The target is a bacterial xylose isomerase-like TIM barrel domain-containing protein.

Target sequence: MRIVLPTITTTWDSDWREKIKEINCLRLEEAAIFPTCLEKKEREEMYRLLEESTLKRIPLVHLRGDMAPEEISYLKEKFQTEIFNIHSPKINFFSKKLESLKKEFYLENTRIPWDEEEVKEFAGLCLDISHLENDKRLHPEIFENDMKILKKYPIGCNHISAVKKKMFFSNNEWQYDCHKLESFSELDYLKNYDISLFASYIAIELENPIEEQLRAKEYILEILKEKERSK

Starting binder sequence: MSSIEKAKKVVREEFVEKGINLSQLLQETSIDVIIEYFAEEHPELDEDAQNILRSFLEKAKEIRKSKGDEELQKFRDEFISS

Co-folded model of the target and the binder:
């Protein structure tokens, strides 16, 4: 059984405090958190608000490379976090304090190909399917590399974002993947991927309000249900 | 080499030559941590150069938040070449 989670995203266009208020109003008991754009003081505020929230569990957390090991222990103990994903140390800061914990983290695909020697140091893969689709369209060498890696290593979790019909310029690159969902058809790319690429924990990585993410969750679940029927 | 020239050299080496994504780094790593990392990698950075680099990073973060990646890249390139 697969669990599709709404996510408290913290990118600069995401109102993470409002997302926590939405969680409380909707009385949600599970969500993912991606505190990637929050500095330590802001993360401390987030944790305080989460402890006061209706959330019982936070199964999946996207780490920052400058987090302390104590934050990881805190999340495990307080919110029963099971899955941690992180960006590659090749393209992001990665604290030496986290080196002994690499075997607990899932390495996300990004705009560089997965390096198999690097992947071996981690628990396995975090597959962002929107990044994979972007690579399929724009960077076929990366796509082909990553499809080979996906056959060899466990997928601990997924991230799902929108994929636009037309590419756009952002972050000094042309891209299709986007953290803002404007139409459910922007999730239809998921129909083209084998059910074996979907992990037990799937985070919706969107800046959209939680209510909109819950509607996206229902759409994604219907796609997955159809894939299971067609096997 | 002056402190400003030391700071410009680090920005060129890390963000242009090595290709580290400045926007992503600013989003995911505190400026204090970035300075500590650069001081370790660049032992020639004295305190004055570190303060210049901190000022650059603080302004870069503000520009990225308010104006986006294109303006950030322009700001970086102007800093290096000024």
């Amino acid at each position: 059984m697969r669990i599709v989670l709404p996510t408290i995203t913290t990118t600069w266009d995401s109102d993470w405090r409002e997302k926590i208020k939405e969680i409380n109003c909707l009385r949600l008991e599970e969500a993912a958190i991606f505190p990637t754009c929050l500095e330590k003081k802001e993360r401390e505020e987030m944790y305080r608000l989460l402890e006061e929230s209706t959330l019982k569990r936070i199964p999946l957390v996207h780490l920052r490379g400058d987090m302390a090991p104590e934050e990881i222990s805190y999340l495990k103990e307080k919110f029963q976090t099971e899955i941690f994903n992180i960006h590659s140390p090749k393209i992001n800061f990665f604290s030496k304090k986290l080196e002994s914990l690499k075997k607990e983290f899932y390495l996300e695909n990004t705009r560089i190909p997965w390096d198999e020697e690097e992947v071996k140091e981690f628990a396995g893969l975090c597959l962002d399917i929107s990044h994979l689709e972007n690579d399929k369209r724009l960077h076929p060498e990366i796509f082909e590399n990553d499809m080979k890696i996906l056959k060899k290593y466990p997928i601990g979790c997924n991230h799902i974002s929108a994929v636009k019909k037309k590419m756009f310029f952002s972050n000094n690159e042309w891209q299709y993947d986007c953290h803002k969902l404007e139409s459910f058809s922007e999730l239809d790319y998921l129909k083209n991927y084998d059910i074996s690429l979907f992990a037990s924990y799937i985070a919706i990585e969107l800046e959209n309000p939680i209510e909109e993410q819950l509607r996206a969750k229902e759409y994604i679940l219907e796609i997955l249900k159809e894939k299971e029927r067609s096997k | 080499m002056s402190s400003i020239e030391k700071a410009k050299k680090v920005v060129r080496e890390e963000f242009v030559e090595k290709g580290i994504n400045l926007s992503q780094l600013l989003q995911e790593t505190s400026i204090d941590v970035i300075i500590e990392y650069f001081a370790e990698e660049h032992p020639e950075l004295d305190e004055d150069a570190q303060n210049i680099l901190r000022s650059f990073l603080e302004k870069a973060k503000e520009i990225r938040k308010s104006k986006g990646d294109e303006e950030l890249q322009k700001f970086r390139d102007e800093f290096i070449s000024s």

All structures here are computed rather than measured, and each change in binding reflects how a structure prediction rates that variant's interface.

## Design 1: S30Q

What happens when the binder's loop residue S30 becomes glutamine? The calculation strongly disfavors S30Q. The backbone of S30 hydrogen-bonds to target D66, whereas the variant cannot be placed reliably on the target. Glutamine could make the same backbone bond, so its longer side chain may be crowding the loop.

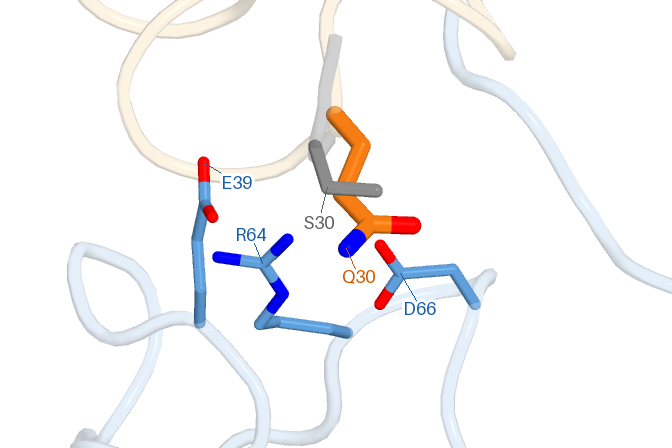
S30Q near target E39, R64 and D66, with the old side chain gray, the new one orange and target residues blue. Dashes in these pictures mark polar contacts in a single prediction; the text follows the consensus of the predictions, so the two can differ.

## Design 2: Q24R/K65E

How does the starting binder respond to Q24R/K65E? The pair is expected to reduce affinity sharply. Originally, Q24 in helix 2 hydrogen-bonds to target H87, and K65 in helix 4 rests against target W12. No dependable binding mode remains, and either the added positive charge or the charge reversal could be responsible.

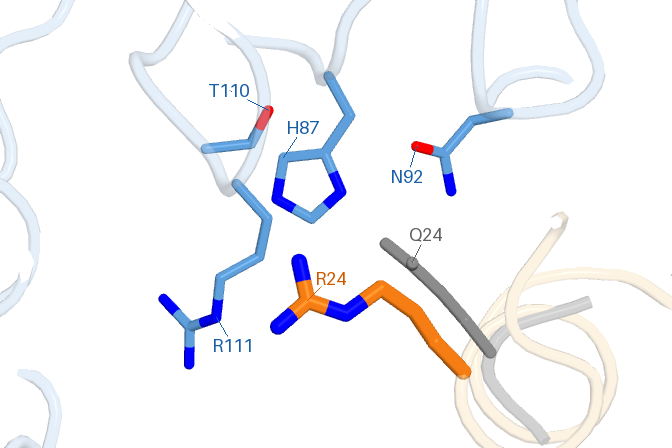
Q24R beside target H87, N92, T110 and R111.

## Design 3: K65I

What does isoleucine do at binder position 65? K65I leaves predicted affinity essentially unchanged. Both side chains lie against target W12, which suggests that lysine contributes through its hydrocarbon stretch and that its charge is dispensable. The starting binder remains the best design so far.

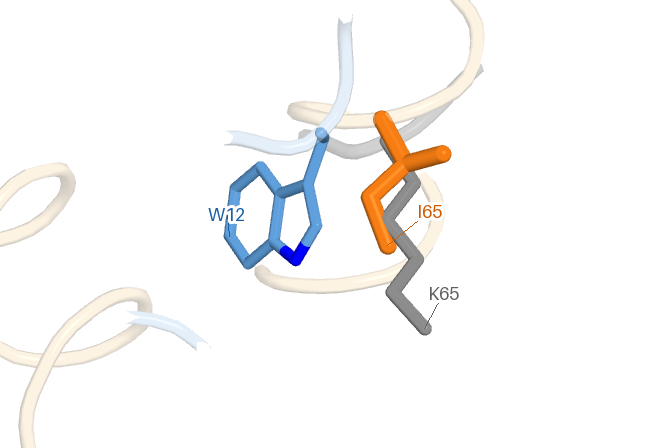
K65I beside target W12.

## Design 4: Q27E/V33D

What is the effect of the acidic substitutions Q27E/V33D? They are heavily disfavored by the calculation. Binder Q27, in helix 2, contacts target W12 and C37, and its backbone bonds to target R64. Binder V33, in helix 3, sits against target D66 and F93. The variant has no trustworthy pose. An aspartate next to D66 could be repelled, though the mutations are not separated here.

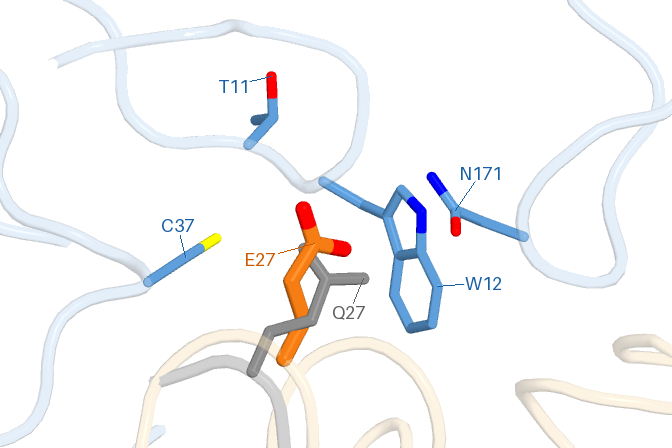
Q27E among target T11, W12, C37 and N171.

## Design 5: Q27K

How does lysine fare at binder position 27? A large loss of affinity is predicted for Q27K. Neutral glutamine fits against target W12 and C37, but with lysine the model finds no convincing complex. A charge may be costly in this partly nonpolar spot, or the fit may depend on glutamine's shape.

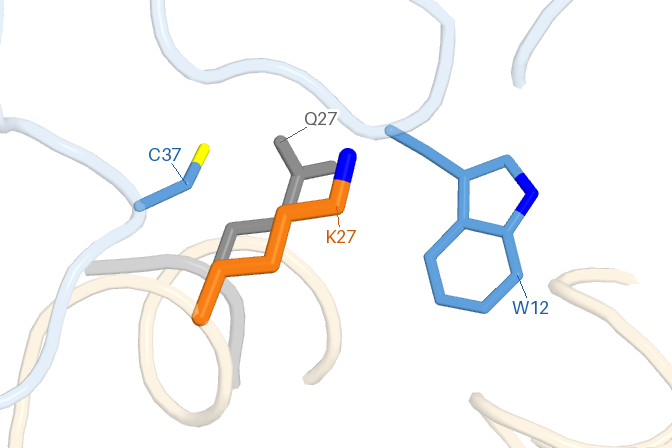
Q27K beside target W12 and C37.

## Design 6: E40D

What follows from shortening an acidic side chain in helix 3 with E40D? The mutation is expected to enhance affinity. Binder E40 has no consistent partner, while D40 forms a salt bridge with target K96, perhaps because the shorter chain positions its carboxylate better.

Elsewhere, binder I20 and L25 settle against target F93 and binder Q24 meets target N92, while binder K61 leaves target W12. E40D is carried forward as the best design so far.

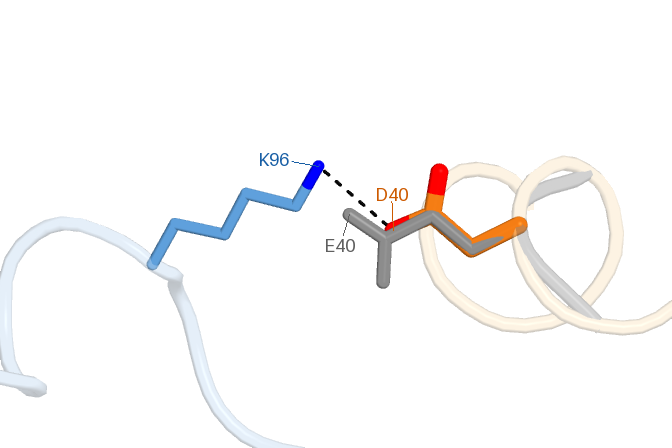
E40D beside target K96, with the old binder laid onto the new pose.

## Design 7: Q27L/R64D

With D40 in place, what does Q27L/R64D do? Predicted affinity falls steeply. Binder Q27 and binder R64, in helix 4, both touch target W12 beforehand, and the variant has no reliable placement. Leucine lacks glutamine's amide, and aspartate lacks arginine's long surface for covering an aromatic ring. Either loss could matter.

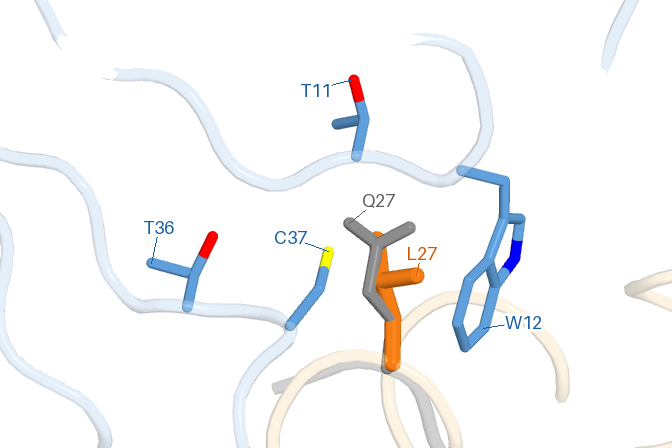
Q27L among target T11, W12, T36 and C37.

## Design 8: E28Q

What if an acid in helix 2 becomes its amide, through E28Q? The calculation disfavors this by a wide margin. Binder E28 lies against target T36 and N92 and hydrogen-bonds to H87 and N92. With Q28, the binding mode becomes uncertain. Since the side chains are similar in size, this version of the binder probably relies on the carboxylate as a hydrogen-bond acceptor.

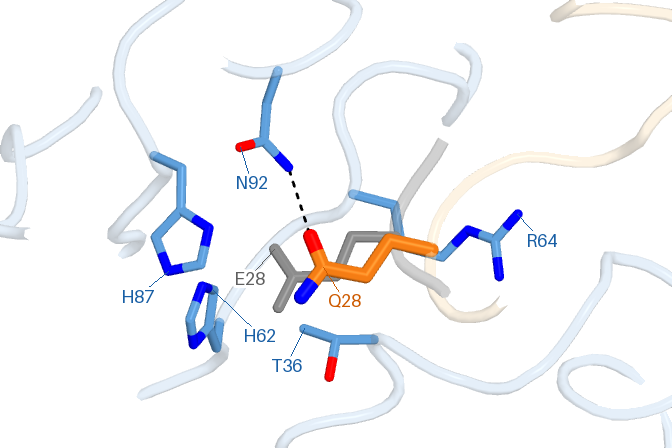
E28Q among target T36, H62, R64, H87 and N92.

## Design 9: T29N

How does the loop after helix 2 respond to T29N? The mutation is expected to reduce affinity. Binder T29 nestles against target F93, whereas N29 only grazes N92 and F93. Binder I20 also loses F93 and Q24 no longer leans on N92, although binder K61 regains target W12. Threonine's compact, branched shape may seat the loop better.

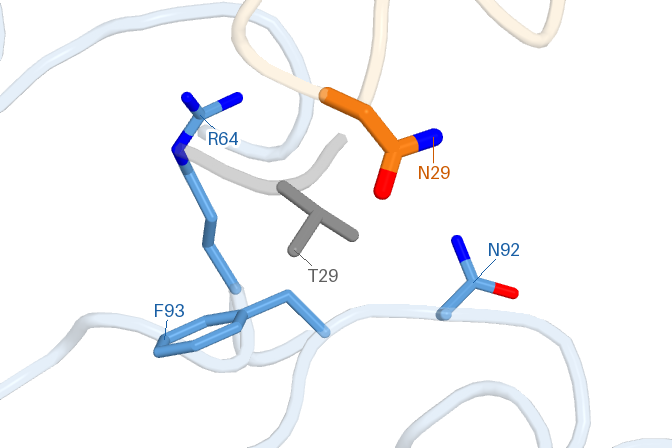
T29N near target R64, N92 and F93.

## Design 10: E28S/K65N

What comes of the smaller polar residues in E28S/K65N? The computed result is much weaker binding, with no credible pose. Serine is probably too short to reproduce binder E28's bonds to target H87 and N92, while asparagine offers target W12 less hydrocarbon than binder K65 does. Their separate effects are unknown.

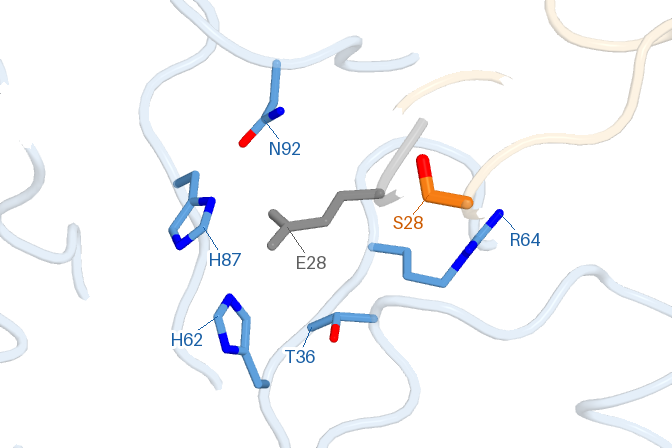
E28S among target T36, H62, R64, H87 and N92.

## Design 11: Q24F/R64K

How does Q24F/R64K compare with the E40D binder? The calculation rates them about equally. Binder F24 trades glutamine's contacts with target H87 and N92 for packing against I91 and R111. Binder K64 touches target W12, as arginine does.

Binder T29, K61 and D69 gain contact with target D66, W12 and N171, respectively. However, binder I20 loses F93, and Q27 loses W12 and its bond to target R64. These shifts may cancel out, and the pair is not kept.

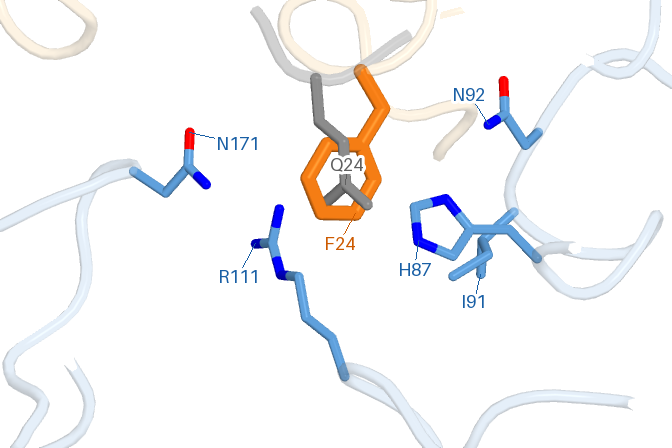
Q24F among target H87, I91, N92, R111 and N171.

## Design 12: L25E/E36V

What about L25E/E36V, in helices 2 and 3? This combination is strongly disfavored by the calculation, and its position on the target is unresolved. Beforehand, binder L25 contacts target N92 and F93, and binder E36 lies along target K96. Putting a charge beside the aromatic ring and removing an acid beside the lysine are both plausible costs.

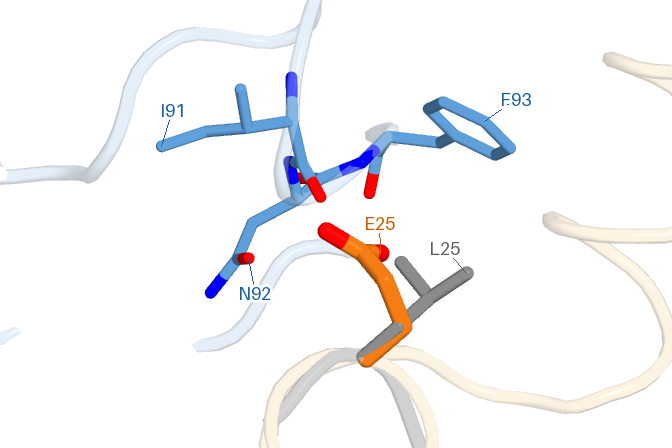
L25E near target I91, N92 and F93, with the variant laid onto the earlier design's pose.

## Design 13: D69F

What does an aromatic ring in helix 5 do, through D69F? It is expected to reduce affinity greatly. Binder D69 only brushes target N171, yet replacing it leaves no dependable complex. So light a contact does not explain the size of the loss.

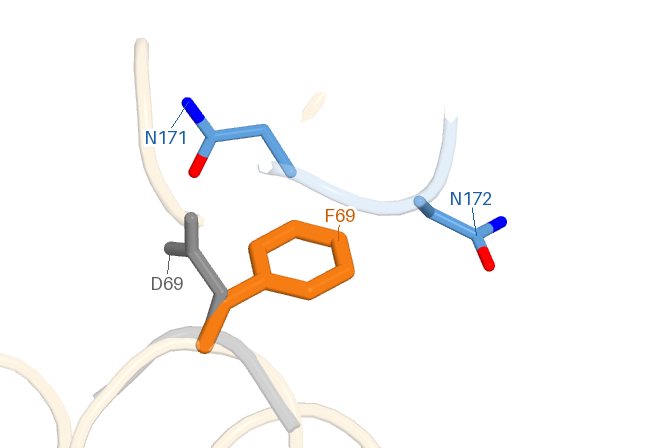
D69F beside target N171 and N172.

## Design 14: L25N/E28Q

What happens when L25N/E28Q is added to the E40D binder? The calculation strongly favors it. Where leucine simply rests on target N92 and F93, binder N25 hydrogen-bonds to the backbone of I91 and F93 while still touching F93. Binder Q28 keeps contact with target T36 but lacks glutamate's bonds to H87 and N92.

Binder Q24 gains a bond to N92, D40 lies closer against K96, and K61 returns to W12, while Q27 loses target C37. Because E28Q alone is strongly disfavored in the same background, the gain points to L25N, whose amide likely anchors the target loop. Both mutations enter the best design so far.

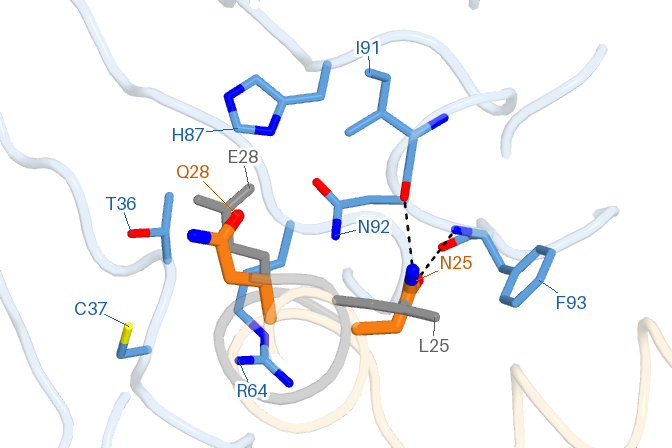
L25N and E28Q among target T36, C37, R64, H87, I91, N92 and F93.

## Design 15: E14H

What is the effect of E14H in helix 1? Predicted affinity holds about steady. Binder E14 just skims target F93, and H14 has no lasting partner, as fits a position at the edge of the interface. The mutation is not retained.

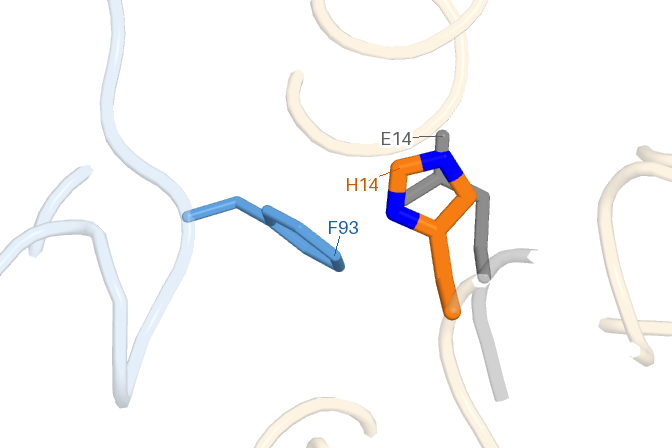
E14H near target F93.

## Design 16: Q28E/D69F

With N25 present, how does Q28E/D69F fare? The pair is expected to enhance affinity. In place of glutamine's contact with target T36, binder E28 bonds again to H87 and N92 and adds a backbone-to-backbone bond with G65. Binder F69 lies against target N171 and N172, where aspartate only grazes N172.

Binder Q27 recovers C37, and T29 engages target R64 and G65, although S30 loses its bond to D66. Neither mutation can be credited alone. Still, this binder differs from design 13 only by L25N, suggesting that N25 lets it accommodate F69. It becomes the best design so far.

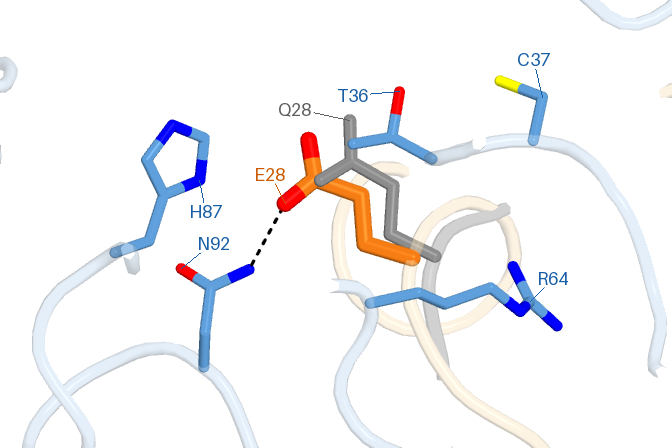
Q28E among target T36, C37, R64, H87 and N92.

## Design 17: T29N

What does T29N do in this updated binder? It is disfavored by the calculation. Both residues touch target G65 and bond to the backbone of F93, but N29 exchanges threonine's backbone bond to target R64 for a bond to the backbone of D66.

Binder I20, N25 and E28 pick up target I91, N92 and T36, respectively, while V33 loses F93 and E36 loses K96. Asparagine may shift the loop enough to loosen helix 3.

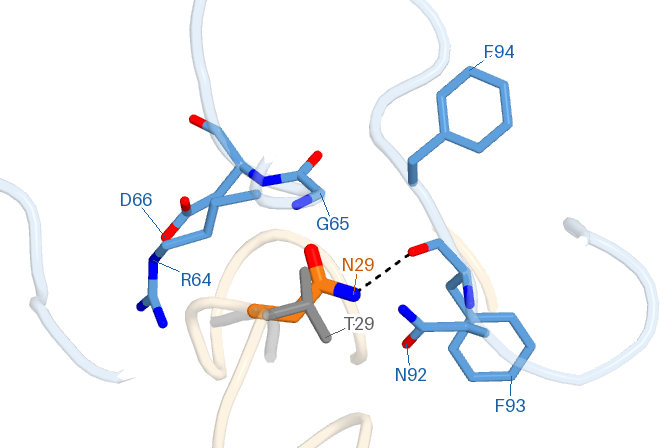
T29N among target R64, G65, D66, N92, F93 and F94.

## Design 18: S23D/T29N

How does the combination S23D/T29N perform? It is expected to reduce affinity relative to design 16. Binder S23, in helix 2, has no regular partner, and D23 makes only glancing contact with target W12. N29 rearranges its bonds as before.

Binder I20 and N21 engage target I91, and N25 meets N92, but V33 and E36 again lose F93 and K96, and Q24 loses its bond to N92. S23D does not appear to offset T29N.

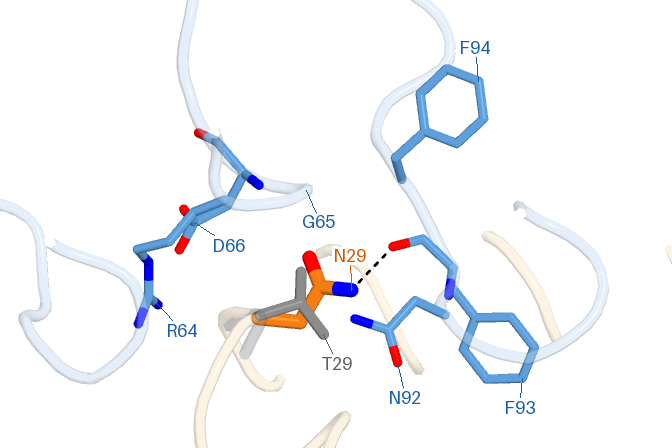
T29N among target R64, G65, D66, N92, F93 and F94.

## What the predictions favor

The best design overall is design 16, which carries L25N/E40D/D69F, with E28 restored. It has a confidently modelled interface and is predicted to bind far better than the starting binder.

Final binder sequence: MSSIEKAKKVVREEFVEKGINLSQNLQETSIDVIIEYFADEHPELDEDAQNILRSFLEKAKEIRKSKGFEELQKFRDEFISS

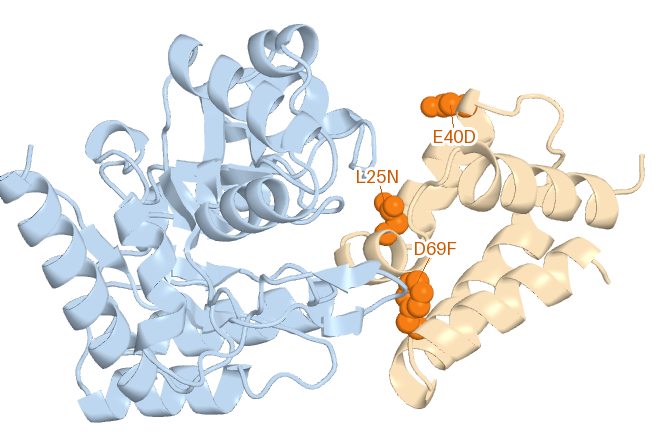
The final complex, with the target pale blue, the binder pale orange and side chains that differ from the start as orange spheres.

The predictions favor surrounding target F93 with nonpolar and aromatic side chains, here binder F15, I20, V33, I34, Y37 and F38. Alongside them, binder N25 supplies a short amide for the target loop's backbone, while Q24 and E28 hydrogen-bond to H87 and N92. Position 24 also tolerates phenylalanine when paired with R64K.

Target W12 suits binder Q27 together with side chains rich in hydrocarbon at 61, 64 and 65, where 64 can be arginine or lysine and 65 lysine or isoleucine. Target K96 favors aspartate at binder position 40, with E36 nearby. The binder's loop does best with compact T29 and S30.

The calculations argue against T29N, S30Q and every replacement tried for Q27. Variants that put acids at binder positions 25, 33, 64 or 65 also fare poorly, although each carries a second mutation. Finally, Q28 and F69 appear in favored designs only when N25 is present, so avoid introducing either without it.